The binder, an antibody Fv, covered a patch of strands and loops on a Bacteroidota cupin, where charged side chains bordered a largely hydrophobic surface. Heavy-chain CDR-H1 and CDR-H3 met the charged region, CDR-H2 lay against the hydrophobic one, and the light chain added aromatic contacts. All structures were model-generated, and all binding effects were predicted from them rather than measured.

Target sequence: MLIFDSERCDRTLFTGNAYNTGLVDADSVFTTAVGNVYFEPGARSNWHSHPAGQILIITDGVGYHQIEGRPVEIIKKGDVIKCPPNVRHWHGASADVGLQQLYIVPNTEKGIVNWNEAVTDKLYKSVQ

Starting design: VH: QITLKESGPTLVKPTQTLTLTCTFSGYSISTGSYKSSWIRQPPGKALEWLASIFMFGYKVYNPSLKSRLTVTKDTSKNQVVLTMTNMDPVDTATYYCARAGDGGFAYWGQGTLVTVSS VL: DIQMTQSPSSLSTSVGDRVTITCRASQDDDRFLAWYQQKPGKAPKLLIYIITTLESGVASRFSGSGSGTDFTFTISSLQPEDVATYFCQQSSNFTVTFGQGTKLEIK

Modelled complex:
């Protein structure tokens, strides 16, 4: 597992402890943001959407991903997920095993992310 | 050790646009995960939140002031910038920048008094 | 938009006394309630976040409690250096609202 220097994510955007490492800052030449997030067991993002979509590459662990209106999917090491533009979704670690993922946000001139409400304990535990 | 310092004009005429800059030391705004915010305090009055900028550049504004506010990051200078249009004498206040910690604003600049008068 | 109503607006009490300040939110479900101390001419200082968690380096005589819409800040034994204005702050929907403050004095 590749280890990066990381910072704990803002608790208004994530439930539990998640750690972000920015790898590529988007600019006018590289209109792509790339980074890594490690989720501790039980940790997850708020609901959110991406104006230009997002690619997730799961590099270790086990977690969950849900597009609003669809069932929660289990995601694991080796999975690649394409998150469509402007669709509300969330992702995070399973209750017992952490999750490590690379994220890639293309076409960042359209915006990177719109954050919404937290994923409740009730919803998160319903996956079990 | 993280420090924040506000800079910009201390005197502005009515209708002009105010631009304030918050410079960070000991913390990178380009790679950092904590939100940064602008908060003002009129003399002798309560704090009023203006705007926040989160990781990945997500922005939220005070709804009552949203049409007048813009917050941005200037990552090359490690700065967060506030622009407020159509200034009025009632906007006279000390303007603070702040960075969140684990659930509140753990780091504050010392503030800059902006006076709006003709 | 969530309104924060803080009470009392001012309080005068003696060194060693227990101090209680309350905040009421206009809407339920606030996870990110914080308390600040502000002395004249200075920026606010964070004391408590997430309702009950003490910020690093803050004296243990300060505490917070509450849930739903009702939150309480307590100084267990007032010290001379605690003379200040105290504010609550809420941010559960990404917007931020501060209470109007409680001016605390020693009589």

Residues were numbered sequentially along each chain, without an antibody numbering scheme. Each candidate was built on and compared with the template, the best design up to that point.

## Candidate 1

Heavy-chain p.Asp102Tyr was modeled, and it appeared to impair binding. Asp102, in CDR-H3, had formed a salt bridge with target Arg8, whereas the tyrosine variant could not be placed reliably. Losing the charge pair probably contributed.

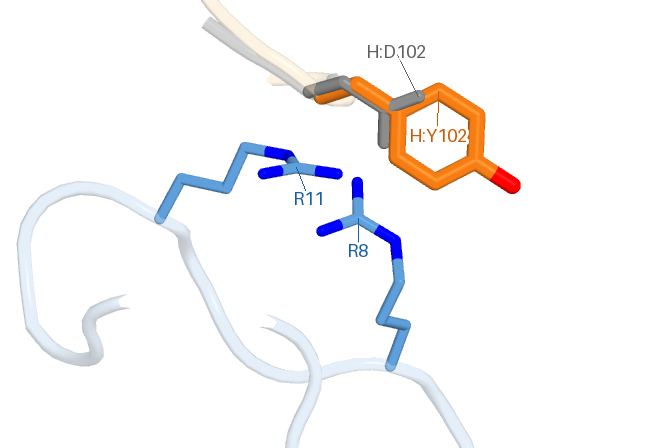
Heavy-chain p.Asp102Tyr overlaid on the template pose, with the old side chain gray, the new one orange, and target Arg8 and Arg11 blue. Only one of the repeated predictions is pictured each time, with dashes for its possible hydrogen bonds; the description keeps to bonds found in a majority of the models.

## Candidate 2

Heavy-chain p.Ser33Val/p.Phe56Leu produced weaker predicted binding. The backbone of Ser33 (CDR-H1) had hydrogen-bonded to target Glu7, and Phe56 (CDR-H2) had rested against target Tyr103, Ile112, Val113 and Trp115. The variant's pose was uncertain, and this comparison could not separate the substitutions.

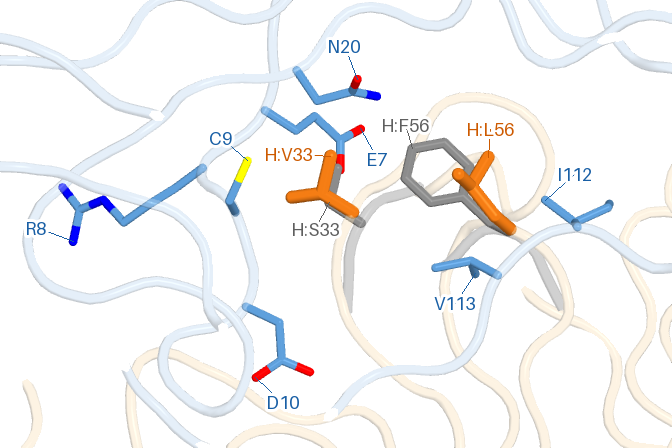
Heavy-chain p.Ser33Val/p.Phe56Leu with target Glu7, Asn20, Ile112 and Val113.

## Candidate 3

Following heavy-chain p.Lys35Arg, the antibody was expected to bind more tightly, and this candidate became the template. Either residue at this CDR-H1 position hydrogen-bonded through its backbone to target Asp10, so the contacts did not explain the gain.

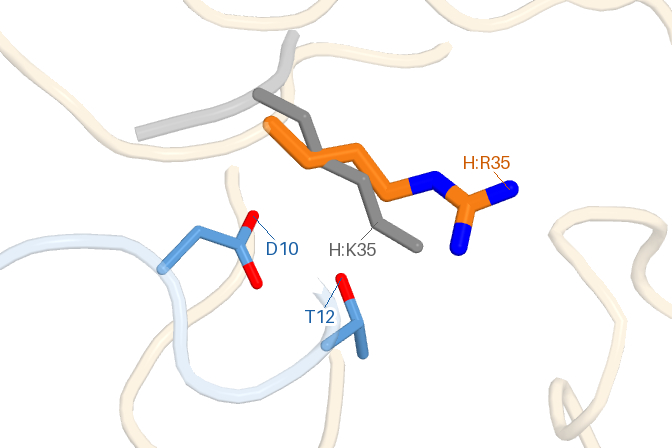
Heavy-chain p.Lys35Arg beside target Asp10 and Thr12.

## Candidate 4

The computed verdict on heavy-chain p.Tyr58Gly was strongly detrimental. Tyr58, in CDR-H2, had covered target Val113, Asn114 and Trp115 and hydrogen-bonded to the backbone of the last. No dependable pose emerged with glycine, plausibly because it offered no side chain for that packing.

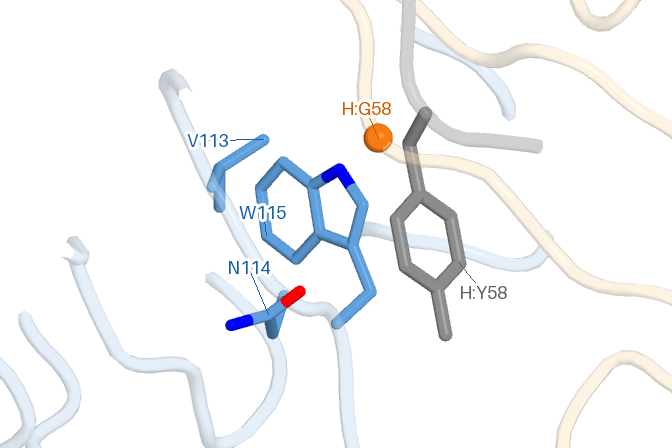
Heavy-chain p.Tyr58Gly with target Val113, Asn114 and Trp115.

## Candidate 5

Heavy-chain p.Ser33Lys greatly weakened predicted binding. In this template, Ser33 had only grazed target residues Glu7 through Asp10 and Asn20. The lysine variant's placement was unresolved; a long side chain may not have fitted among these neighbors.

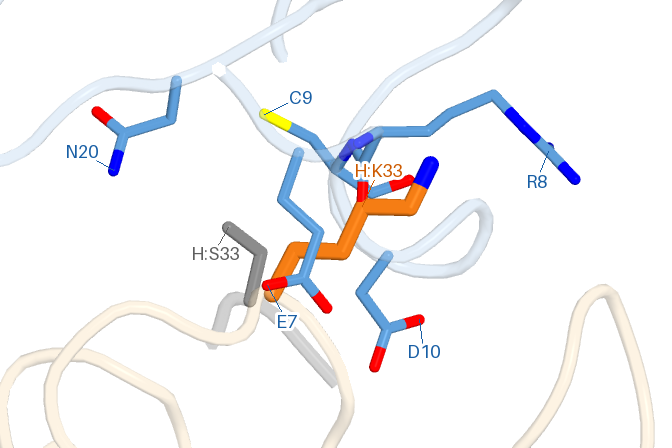
Heavy-chain p.Ser33Lys overlaid on the template pose, near target Glu7 through Asp10 and Asn20.

## Candidate 6

When introduced into the template, heavy-chain p.Met55Leu severely impaired modeled binding. Met55, in CDR-H2, had nestled against target Cys9, Leu13 and Asn20, while leucine gave no trustworthy pose. Both are hydrophobic, so methionine's flexible, unbranched shape probably mattered.

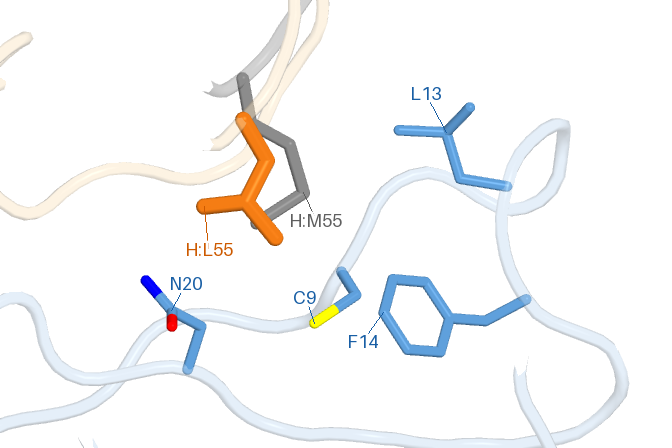
Heavy-chain p.Met55Leu among target Cys9, Leu13, Phe14 and Asn20.

## Candidate 7

Modeling of heavy-chain p.Tyr27Pro indicated impaired binding. Tyr27 had leaned on target Glu7, and the proline variant could not be positioned with confidence. Proline may have sacrificed that packing or distorted CDR-H1.

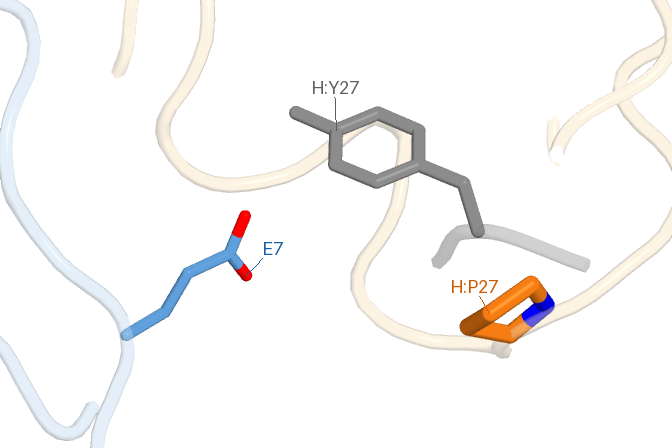
Heavy-chain p.Tyr27Pro overlaid on the template pose, beside target Glu7.

## Candidate 8

Light-chain p.Arg31Phe yielded weaker computed binding. Arg31, in CDR-L1, had merely brushed target Ala118, and phenylalanine made no consistent target contact. So marginal a difference left the decline unexplained.

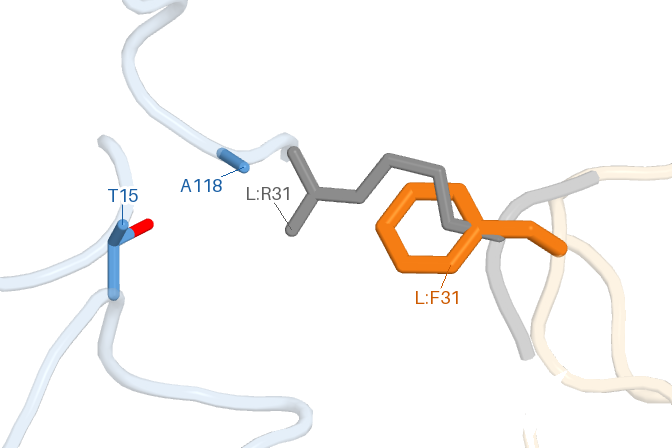
Light-chain p.Arg31Phe with target Thr15 and Ala118.

## Candidate 9

After heavy-chain p.Tyr58Trp, the antibody was predicted to bind far more tightly, and the substitution was carried forward. Tryptophan kept the packing against target Val113, Asn114 and Trp115 without tyrosine's hydrogen bond. Heavy-chain Arg35 also lost its backbone bond to target Asp10, and light-chain Phe94 its contact with target Trp115. The larger ring presumably covered this surface well enough to outweigh those losses.

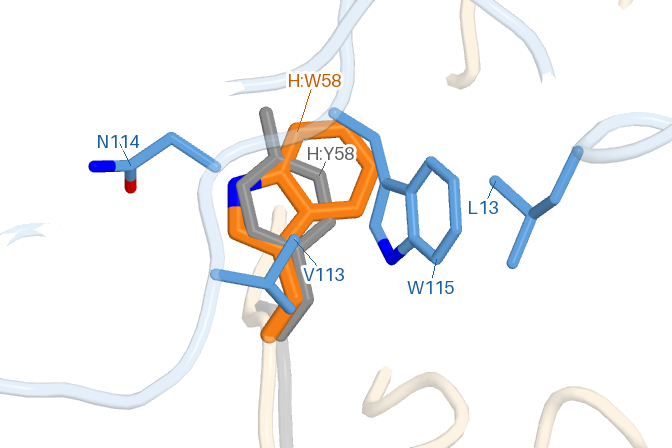
Heavy-chain p.Tyr58Trp with target Leu13, Val113, Asn114 and Trp115.

## Candidate 10

Heavy-chain p.Phe56Leu was computed to be beneficial and entered the template. Leucine retained contact with target Tyr103, Ile112 and Val113 but not Trp115. Heavy-chain Ser33 gained a hydrogen bond and packing with target Glu7, which heavy-chain Tyr27 no longer rested on, and heavy-chain Phe54 reached target Asp10. The smaller side chain may have let the loops settle differently. The result cast suspicion on p.Ser33Val in candidate 2, although the templates differed.

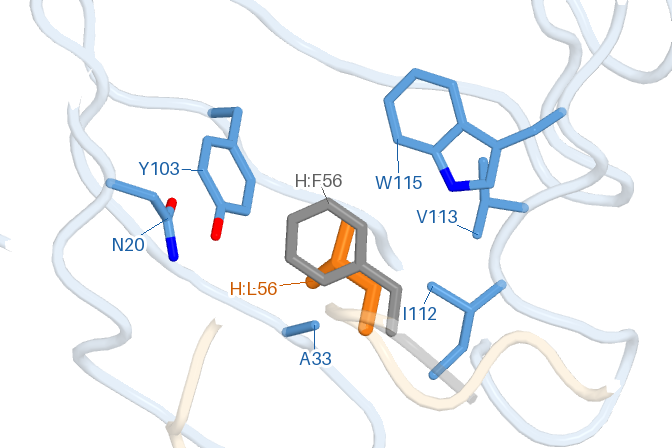
Heavy-chain p.Phe56Leu with target Tyr103, Ile112, Val113 and Trp115.

## Candidate 11

Heavy-chain p.Thr31Ser/p.Gly32Ser strengthened predicted binding, and both CDR-H1 substitutions were kept. Thr31 had packed against target Gly22 and Asp25; Ser31 kept the former contact and hydrogen-bonded to the latter through backbone and side chain. Heavy-chain residue 32 still only skimmed target Glu7. Heavy-chain Tyr27 gained packing and a hydrogen bond with that glutamate, heavy-chain Arg35 formed a salt bridge with target Asp10, and heavy-chain Lys73 lost one with target Asp25. This comparison alone credited neither substitution.

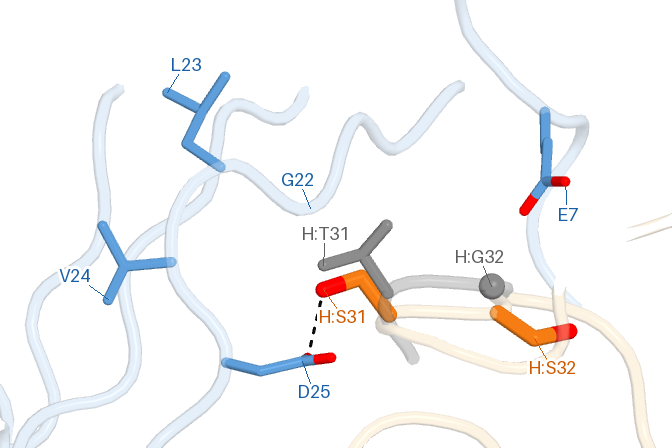
Heavy-chain p.Thr31Ser/p.Gly32Ser with target Glu7, Gly22 and Asp25.

## Candidate 12

Once introduced, heavy-chain p.Ser30Asn had essentially no effect on modeled binding and was not kept. A hydrogen bond from this CDR-H1 position to target Asp25 gave way to packing, suggesting that the bond was replaceable.

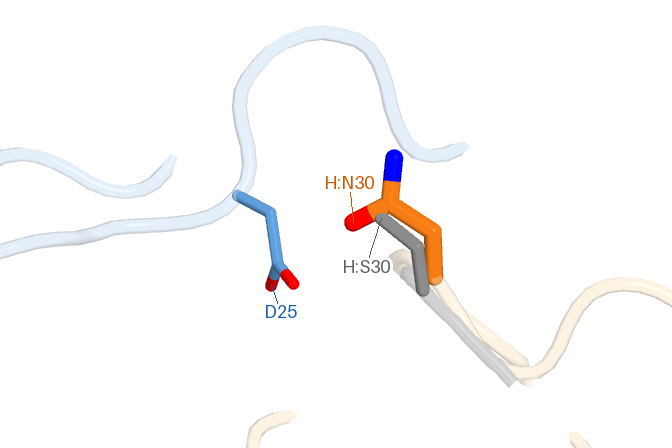
Heavy-chain p.Ser30Asn beside target Asp25.

## Candidate 13

Heavy-chain p.Tyr27Phe/light-chain p.Ser91Asp was modeled and appeared to leave binding about the same, so the template stood. Lacking the hydroxyl, heavy-chain Phe27 lost the hydrogen bond to target Glu7 and scarcely reached it. Light-chain residue 91 (CDR-L3) remained in marginal contact with target Thr12. New contacts, from heavy-chain Ser31 to the target Asp25 backbone and from light-chain Phe94 to target Trp115, may have compensated.

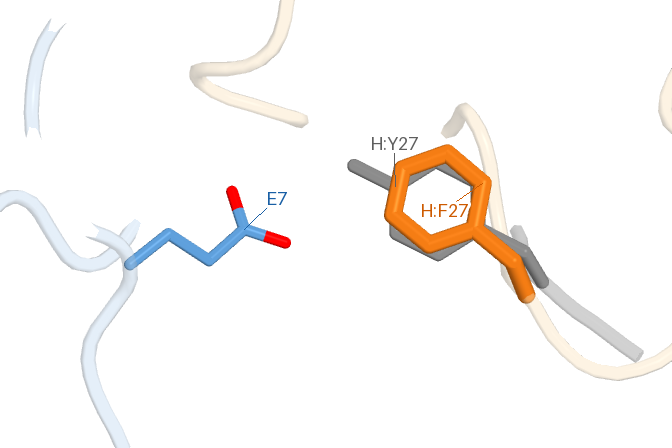
Heavy-chain p.Tyr27Phe beside target Glu7.

## Candidate 14

Heavy-chain p.Ser31Thr/p.Ser33Gly produced much weaker predicted binding. Thr31 stayed against target Gly22 but traded the bonds to target Asp25 for a backbone bond to target Asn20. Ser33 had hydrogen-bonded to target Glu7 and Asn20, whereas Gly33 made only a backbone-to-backbone bond with target Asp10. Heavy-chain Tyr27 and Ser30 lost their hydrogen bonds, and heavy-chain Arg35 its salt bridge, suggesting that CDR-H1 had shifted.

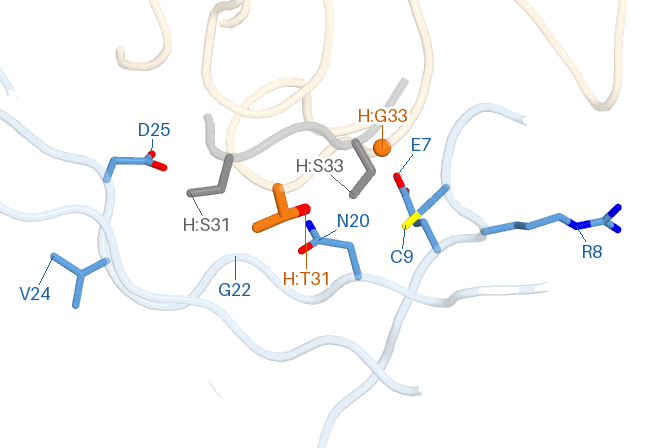
Heavy-chain p.Ser31Thr/p.Ser33Gly with target Glu7, Asn20, Gly22 and Asp25.

## Candidate 15

Following heavy-chain p.Ser30Gly, the antibody was expected to bind about as tightly as the template, which was retained. Serine's hydrogen bond to target Asp25 became a glancing contact, again implying that it contributed little.

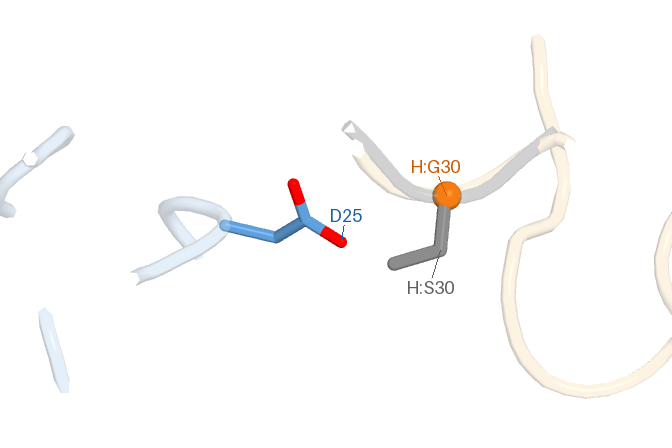
Heavy-chain p.Ser30Gly beside target Asp25.

## Candidate 16

Heavy-chain p.Ser31Thr was computed to be inconsequential and was not adopted. Threonine lost serine's bonds to target Asp25 but packed against it and target Gly22, hydrogen-bonding to the latter's backbone. Heavy-chain Lys73 regained its salt bridge with target Asp25. This tolerance implicated p.Ser33Gly in the decline of candidate 14. It also pointed to p.Gly32Ser for the gain in candidate 11, though that residue's faint contact offered no explanation.

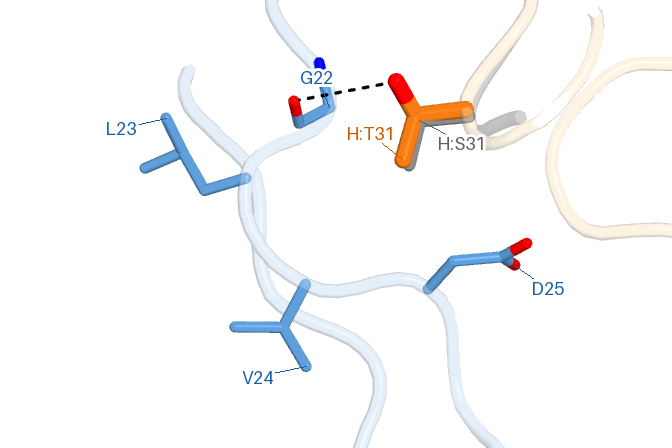
Heavy-chain p.Ser31Thr with target Gly22 through Asp25.

## Final design and target preferences

Candidate 11 ranked best overall, with a confidently modeled interface and far better predicted binding than the starting design. It carried heavy-chain p.Thr31Ser/p.Gly32Ser/p.Lys35Arg/p.Phe56Leu/p.Tyr58Trp.

Final sequence: VH: QITLKESGPTLVKPTQTLTLTCTFSGYSISSSSYRSSWIRQPPGKALEWLASIFMLGWKVYNPSLKSRLTVTKDTSKNQVVLTMTNMDPVDTATYYCARAGDGGFAYWGQGTLVTVSS VL: DIQMTQSPSSLSTSVGDRVTITCRASQDDDRFLAWYQQKPGKAPKLLIYIITTLESGVASRFSGSGSGTDFTFTISSLQPEDVATYFCQQSSNFTVTFGQGTKLEIK

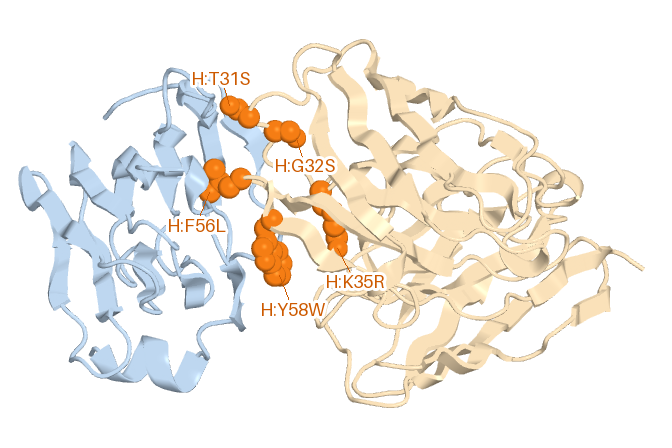
The final complex, with the target pale blue, the binder pale orange, and side chains differing from the start as orange spheres.

On the hydrophobic surface around target Leu13, Val113 and Trp115, the predictions favored a large aromatic at heavy-chain position 58, preferably tryptophan, with flexible methionine at 55 and, alongside that tryptophan, leucine at 56. Against the charged region they favored small, polar serines at heavy-chain positions 32 and 33, arginine at 35 facing target Asp10, and aspartate at 102 facing target Arg8. Heavy-chain Phe54 and light-chain Phe32 and Phe94 supplied further packing but were never varied, while heavy-chain positions 30 and 31 tolerated the small alternatives tried. The predictions disfavored removing the ring at heavy-chain position 58, leucine at 55, lysine or glycine (and probably valine) at 33, proline at 27 and tyrosine at 102, as well as phenylalanine at light-chain position 31.